A lone tryptophan sits among the leucines and valines of a largely helical site on a Nudix hydrolase domain-containing protein from unclassified Marseilleviridae. That site was the target of a 69-residue minibinder with three helices. Every structure and binding effect described here is a model's prediction, and none is an experimental finding.

Target sequence: MQAMFVYGQELDTRTDIIRAGVIPFTVQDRKLYFLLGIDRRTRELTDFGGGVKVTDKGPIGGAYRELYEETCKIFGSTVTKEQLKHSLALTNQNTAIFFLRIESAWLDSAEEVFRACQEELREIKKYNELIGVKWVVDRDFELVAFNRRSQCMWKRIQNMLCMNTTWNELRLRLILGPELTNAVKNSWYCLSQSLNDAQKIVSQSCS

Starting binder: MLSLSQLKEILRIVIRKMREFASSSSSSSDSDGSSGKDIRAFANQLEDILDDMSEDDAQVLIRILQRRL

Backbone model:
């Protein structure tokens, strides 16, 4: 079961993806913060995700709908499918996890806004999948997602992460995100030549 | 095999070459230089994180760049 990093638009045609989820994140003061759900039944940390329906028309649609429903609509129209198309995703043969950058202003409000929105929707069962949402700062995320002894995170998501990447790879891809994405899309030739040249120069001056 | 200082030197050279490319592209084109702007933005991002980079971070970053290229 091998996973790979892709960008969300590469998943448009992946009809074999049967589960899609989202982990929103933001950057403040050079730290990553991840927004996770707390599962109602197990109390484990999890992404906002679930099964992709035929009506979703693919993993992006599924991820968008699951985020909308499981966060009790807190993001409203501020999150779009277009943003998910440009987001980093980790995928294997049947599952995709999108990492969606959101505004850092949500650090102050997301947990409280979720509580209020869920209370308004409490009579509708699909909005009661979670008991809360929680910000997890980067050092704590490493401990719950990339330490297999931890029981805090839903094992399916933990395994998807720690079996298929490292904390350092994920962290660097998220920190460099928009700039890396744009450079790769528009200027990959320059990047390739620059790296090859630099490696030759440094190798020749070693010894 | 490579030391942290050698890894950082690779990344410094990459940053310099990207900026040189960005300057050359911008001055030779009347289009808004969007390719040059993208490369300059990435070079700036790399420079911002370079000083705090660990050996493991540098190795991982170089690997990421190799795979995307």
């Amino acid at each position: 079961m091998q996973a790979m990093f892709v960008y969300g638009q590469e998943l448009d045609t992946r009809t074999d993806i049967i589960r899609a989820g989202v982990i929103p994140f933001t950057v403040q003061d050079r730290k990553l913060y991840f927004l996770l759900g707390i599962d109602r039944r197990t109390r484990e940390l999890t992404d906002f995700g679930g099964g992709v329906k035929v009506t979703d028309k693919g993993p992006i649609g599924g991820a968008y709908r699951e985020l909308y429903e499981e966060t009790c609509k807190i993001f409203g129209s501020t999150v779009t499918k277009e943003q998910l198309k440009h987001s980093l995703a980790l995928t294997n043969q049947n599952t995709a996890i999108f990492f969606l950058r959101i505004e850092s202003a949500w650090l102050d409000s997301a947990e409280e806004v979720f509580r209020a929105c869920q209370e308004e929707l409490r009579e509708i069962k699909k909005y009661n999948e979670l008991i809360g949402v929680k910000w997890v700062v980067d050092r704590d995320f490493e401990l719950v997602a990339f330490n297999r002894r931890s029981q805090c995170m839903w094992k399916r998501i933990q395994n998807m992460l720690c079996m298929n990447t490292t904390w350092n790879e994920l962290r660097l891809r998220l920190i460099l995100g928009p700039e890396l994405t744009n450079a790769v899309k528009n200027s990959w030739y320059c990047l390739s030549q620059s790296l090859n040249d630099a490696q030759k120069i440094v190798s020749q001056s070693c010894s | 095999m490579l030391s942290l200082s050698q890894l950082k030197e690779i990344l410094r050279i990459v940053i310099r070459k990207m900026r040189e490319f960005a300057s050359s592209s911008s001055s030779s084109s009347d289009s808004d230089g969007s390719s040059g702007k993208d490369i300059r933005a990435f070079a700036n991002q790399l420079e911002d994180i370079l000083d705090d980079m660990s050996e493991d971070d540098a190795q991982v970053l170089i690997r990421i760049l190799q795979r995307r290229l």

The tryptophan is the target's W188. The binder's first helix lay along target residues C190 to C206, its second covered L176 to L191, and its third reached the charged patch around E169. A script chose the changes, building each mutant on the best design so far, which I'll call the baseline.

The first mutant combined I13R and I64A. In the first helix, I13 had rested on the target's A198 and I201; in the third, I64 had touched E169 and R173. The prediction was a worse binder. No reliable pose emerged, so there were no new contacts to read. Putting a charge on a nonpolar patch and trimming a large side chain could each have hurt.

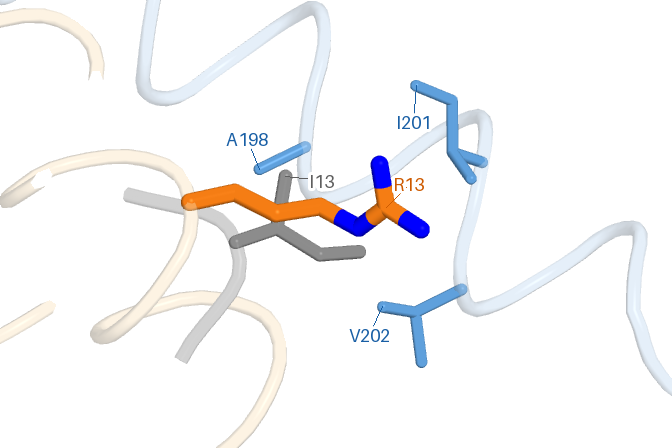
I13R near A198, I201 and V202, with the old side chain in gray, the new one in orange and target residues in blue. These views use one predicted model apiece and draw its polar contacts as dashes; the text goes by what most predictions agree on, which may be fewer bonds.

L2F and L69Y altered the binder's two ends, where neither leucine had a steady contact. Carrying both, the binder was predicted to attach more firmly, and it became the baseline. F2 lay against the target's Q199, V202 and S203, Y69 met K185, and the backbone of the binder's R67 hydrogen-bonded to W188. The broad rings may have reached surface that the leucines missed.

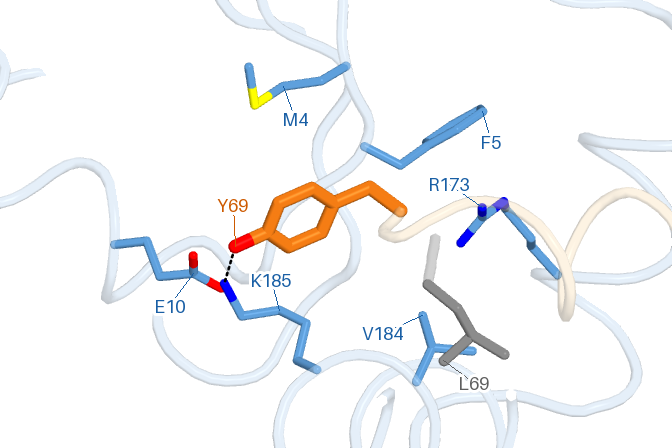
L69Y near the target's R173, V184 and K185, with the old binder laid onto the new pose.

Q45K replaced a second-helix glutamine that leaned on the target's L176. The variant's predicted affinity increased, and the change was kept. K45 touched I175 and E179 and hydrogen-bonded to the I175 backbone, although the new R67 and Y69 contacts dropped away. A long, positive side chain plausibly suits a spot between a backbone carbonyl and a glutamate.

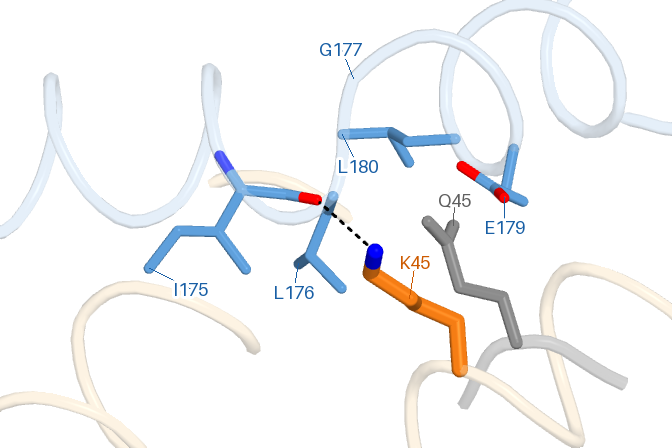
Q45K beside the target's I175, L176 and E179.

One turn away, A41R enlarged an alanine that only grazed the target's E179. This gave a worse binder in the model. R41 pressed against E179 and K45 formed a salt bridge to it, but the binder's D38 lost its hydrogen bond to N186 and F42 left L191. The extra bulk may have disturbed how the helix sat.

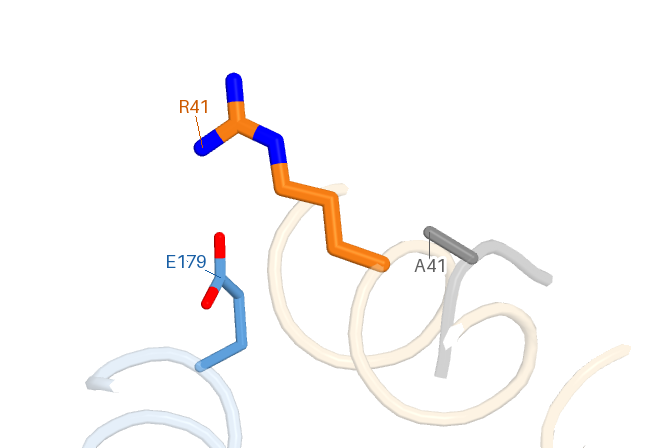
A41R next to the target's E179.

I13V and R63Q came next. I13 covered the target's A198 and I201, while R63, in the third helix, just brushed E169. With the pair, the binder was expected to hold less firmly. V13 kept A198 but lost I201, and Q63 found no steady partner. Valine may be too short here, though R63Q could share the blame.

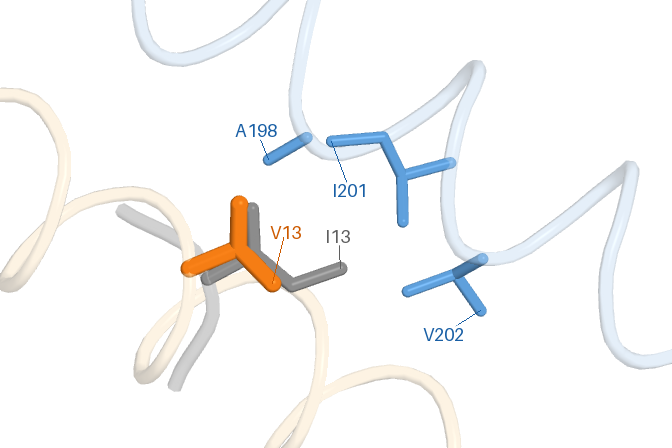
I13V facing the target's A198, I201 and V202.

I10T and K17Q both fell in the first helix. I10 sat on the target's A198, Q199 and V202, and K17 touched S194 and formed a salt bridge with D197. Predicted affinity decreased. T10 no longer reached V202, and Q17 hydrogen-bonded to S194 but gave up D197. Either the lost nonpolar cover or the lost charge pair could explain the drop.

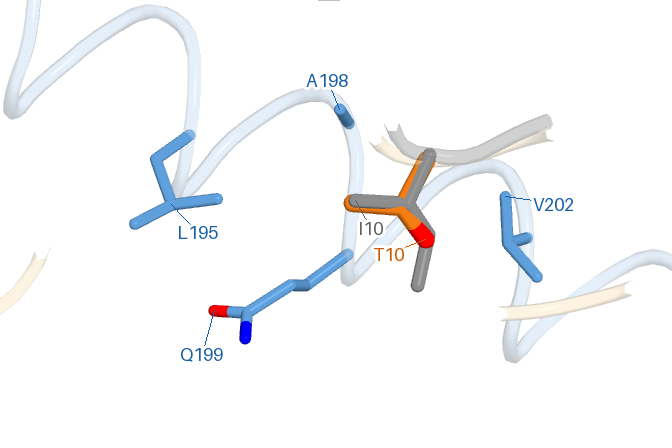
I10T among the target's L195, A198, Q199 and V202.

Another mutant combined F2N, K17R and A41V. F2 had been on the target's V202 and S203, K17 on S194 and D197, and A41 at the edge of E179. The computed result was a worse binder. R17 preserved the salt bridge, but N2 had no lasting contact. V41 leaned on E179, with the same N186 and L191 losses seen for A41R. That makes positions 2 and 41 the likelier culprits.

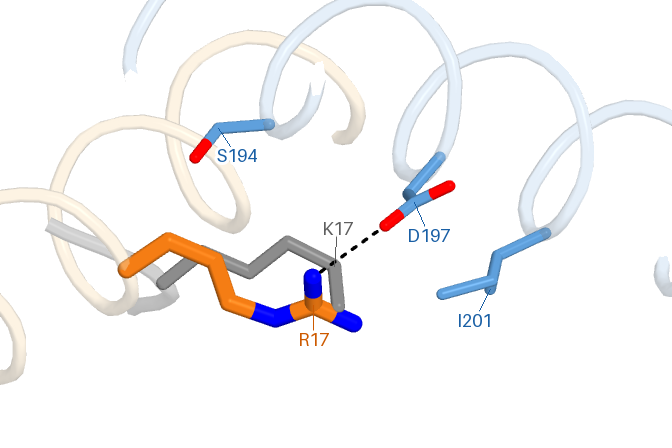
K17R near the target's S194, D197 and I201.

I39L changed a second-helix residue lying on the target's S187, C190 and L191, and R63D reversed the charge that skimmed E169. Carrying these, the binder was predicted to grip more firmly, and both went forward. L39 kept S187 and L191, while D63 had no steady contact. Elsewhere, the binder's F2 regained Q199 and I64 reached L180. The gain may have come from subtle reseating, since neither new residue added a partner.

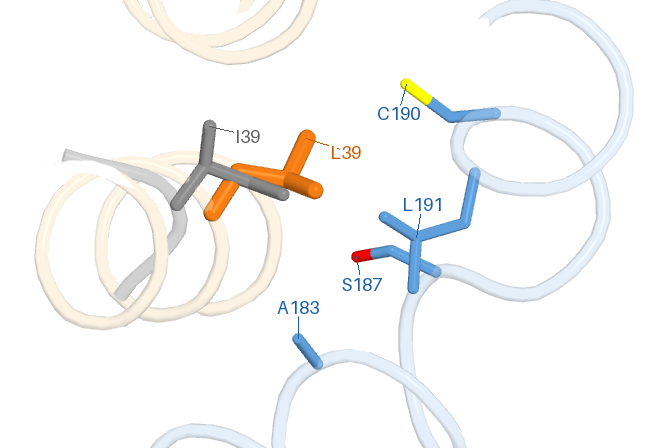
I39L against the target's A183, S187, C190 and L191.

K17L and D57S each removed a charge. K17 paired with the target's D197, and D57, in the third helix, paired with R171 and touched L172. Predicted affinity fell sharply. The pose shifted, with L17 keeping only S194 and S57 hydrogen-bonding to the target's R101 instead. The salt bridges, on separate helices, had probably helped hold the binder in register.

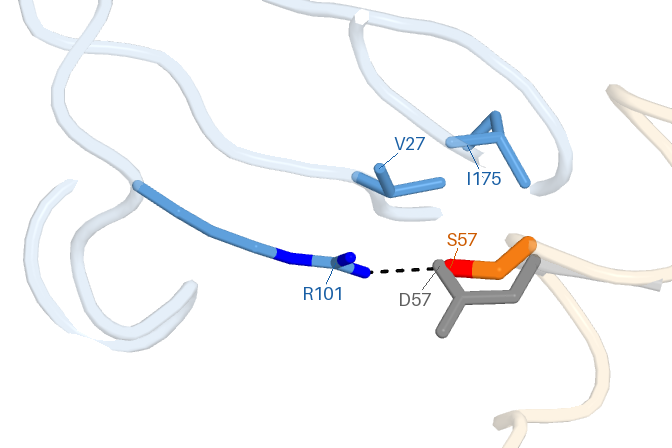
D57S near the target's V27, R101 and I175, with the old binder laid onto the new pose.

K17N was paired with Q66F, replacing the lysine on the target's S194 and D197 and a third-helix glutamine on L195. The model predicted a far worse binder. N17 hydrogen-bonded to S194 but lost D197, while F66 spread over L195, N196 and Q199. The ring's added contacts may have been a poor trade for the charge pair, or a poor fit in their own right.

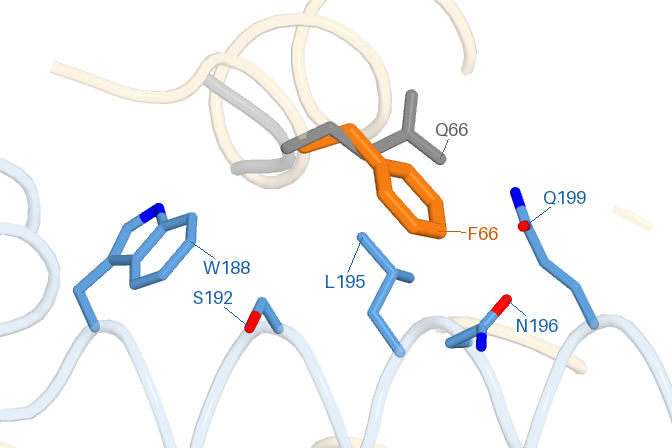
Q66F among the target's W188, L195, N196 and Q199.

L65M and R67Y lay near the binder's tail. L65 loosely bordered the target's nonpolar patch around W188, and R67 paired with E169 while sitting close to the like-charged R173. The binder was expected to attach about as firmly as before, so the baseline stayed. M65 settled on L191 and L195, whereas Y67 lost the salt bridge and only grazed W188. Gains and losses may have cancelled.

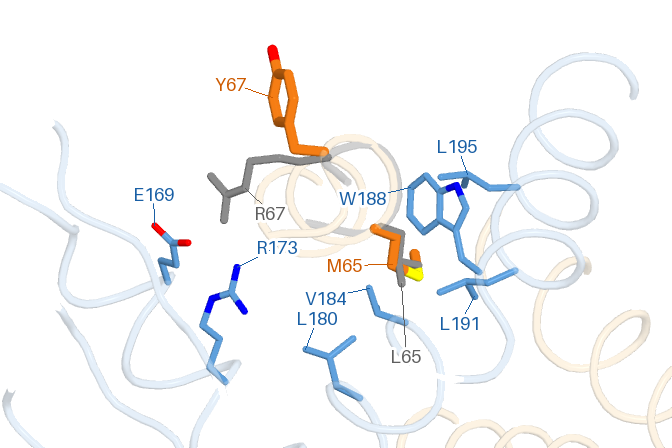
L65M and R67Y near the target's E169, R173, W188, L191 and L195.

L7K, F42L and D56G changed one residue in each helix. L7 had no steady contact, F42 spanned the target's L176, E179, L180, A183 and L191, and D56 hardly touched N168. Computed affinity rose, and all three were kept. L42 held just L176 and L180, K7 stayed clear of the target, and G56 still only skirted N168. Even K17's salt bridge disappeared. The contacts don't explain this gain.

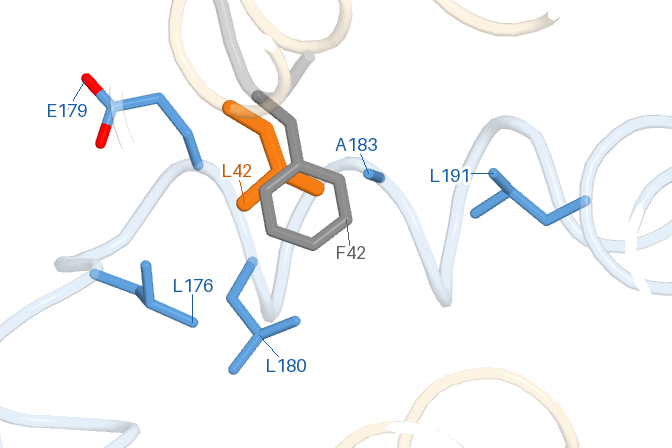
F42L beside the target's L176, E179, L180, A183 and L191.

S27A altered a first-helix serine with no steady contact, and I64L altered the isoleucine on the target's E169 and L180. The prediction was a better binder, which became the baseline. A27 remained out of contact, while L64 kept both partners and added L172. The binder's L39 also recovered L191, lost in the previous step, and Y69 met T181. Leucine's shape may fit this hollow better, though it was not tried alone.

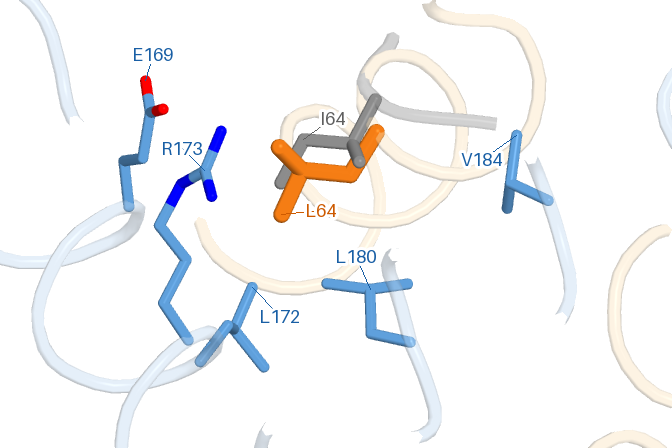
I64L among the target's E169, L172, R173 and L180.

S5A changed another first-helix serine without a steady partner. The modelled binder attached with about equal firmness, and the change was dropped. A5 made no contact either, which probably explains the indifference.

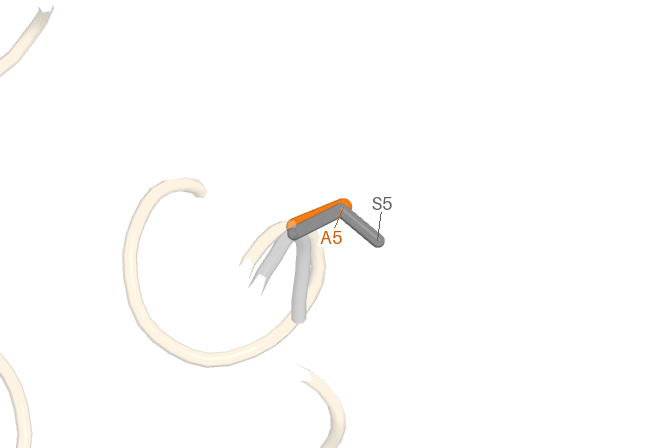
S5A, with no target residue close enough to draw.

G56Q put a side chain on the glycine that skirted the target's N168. Predicted affinity was maintained, and the baseline stood. Q56 touched N168 just as lightly, suggesting that this position contributed little directly.

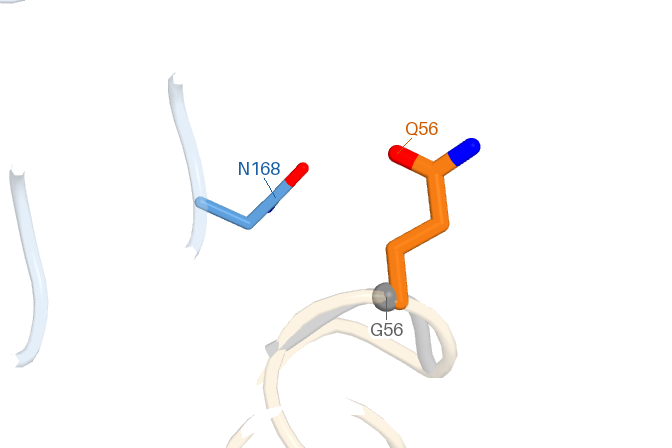
G56Q near the target's N168.

S23A, S31K and L46T came together. Neither S23 in the first helix nor S31 in the following loop had a steady contact, while L46 in the second helix rested on the target's L176. The model showed essentially no change in binding, and none was kept. A23 and K31 stayed out of contact. T46 nearly let go of L176, but the binder's I49 picked up I175, perhaps compensating.

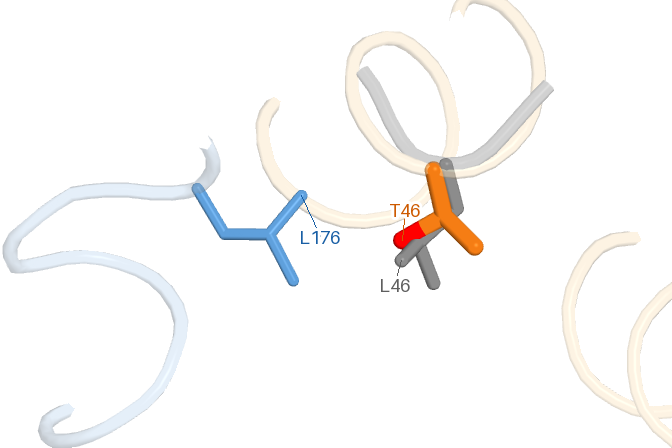
L46T, from the triple mutant, beside the target's L176.

L46T was also tried by itself, again replacing the leucine on the target's L176. The binder was predicted to hold about as firmly, so the baseline remained. Once more T46 loosened and I49 met I175, suggesting that this edge tolerates a smaller, more polar residue.

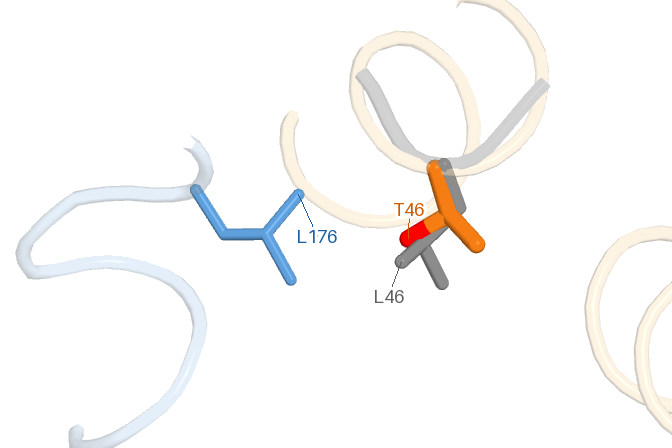
L46T alone, beside the target's L176.

The best design overall carried L2F, L7K, S27A, I39L, F42L, Q45K, D56G, R63D, I64L and L69Y. It was predicted to bind far better than the starting design, with a confidently modelled interface.

Final binder: MFSLSQKKEILRIVIRKMREFASSSSASSDSDGSSGKDLRALANKLEDILDDMSEGDAQVLIDLLQRRY

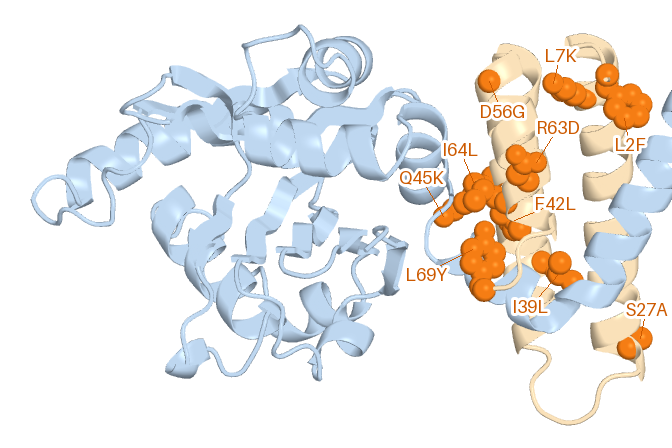
The final complex, with the target in pale blue, the binder in pale orange and the changed side chains as orange spheres.

Against this target, the predictions favor a nonpolar core with charged partners at its rim. The binder's first helix did best with isoleucines at 10 and 13, covering the target's A198, I201 and V202. Leucines at 39, 42 and 64 suited the surface formed by L172, L176, L180 and L191. Aromatic rings at 2 and 69 extended the interface toward S203 and K185. Most of these preferences came from combined changes, so individual credit is uncertain.

The clearest single gain was lysine at binder position 45, which ended up bridging to the target's E179 and hydrogen-bonding to the L176 backbone. The predictions also favor keeping aspartate at 57, opposite R171, and lysine at 17: every mutant that replaced either fared worse, although K17's salt bridge was absent from the final model. Positions 5, 46 and 56 tolerated what was tried. The changes to avoid appear to be extra bulk at 41, shorter or polar side chains at 10 and 13, and stripping the charges from 17 and 57.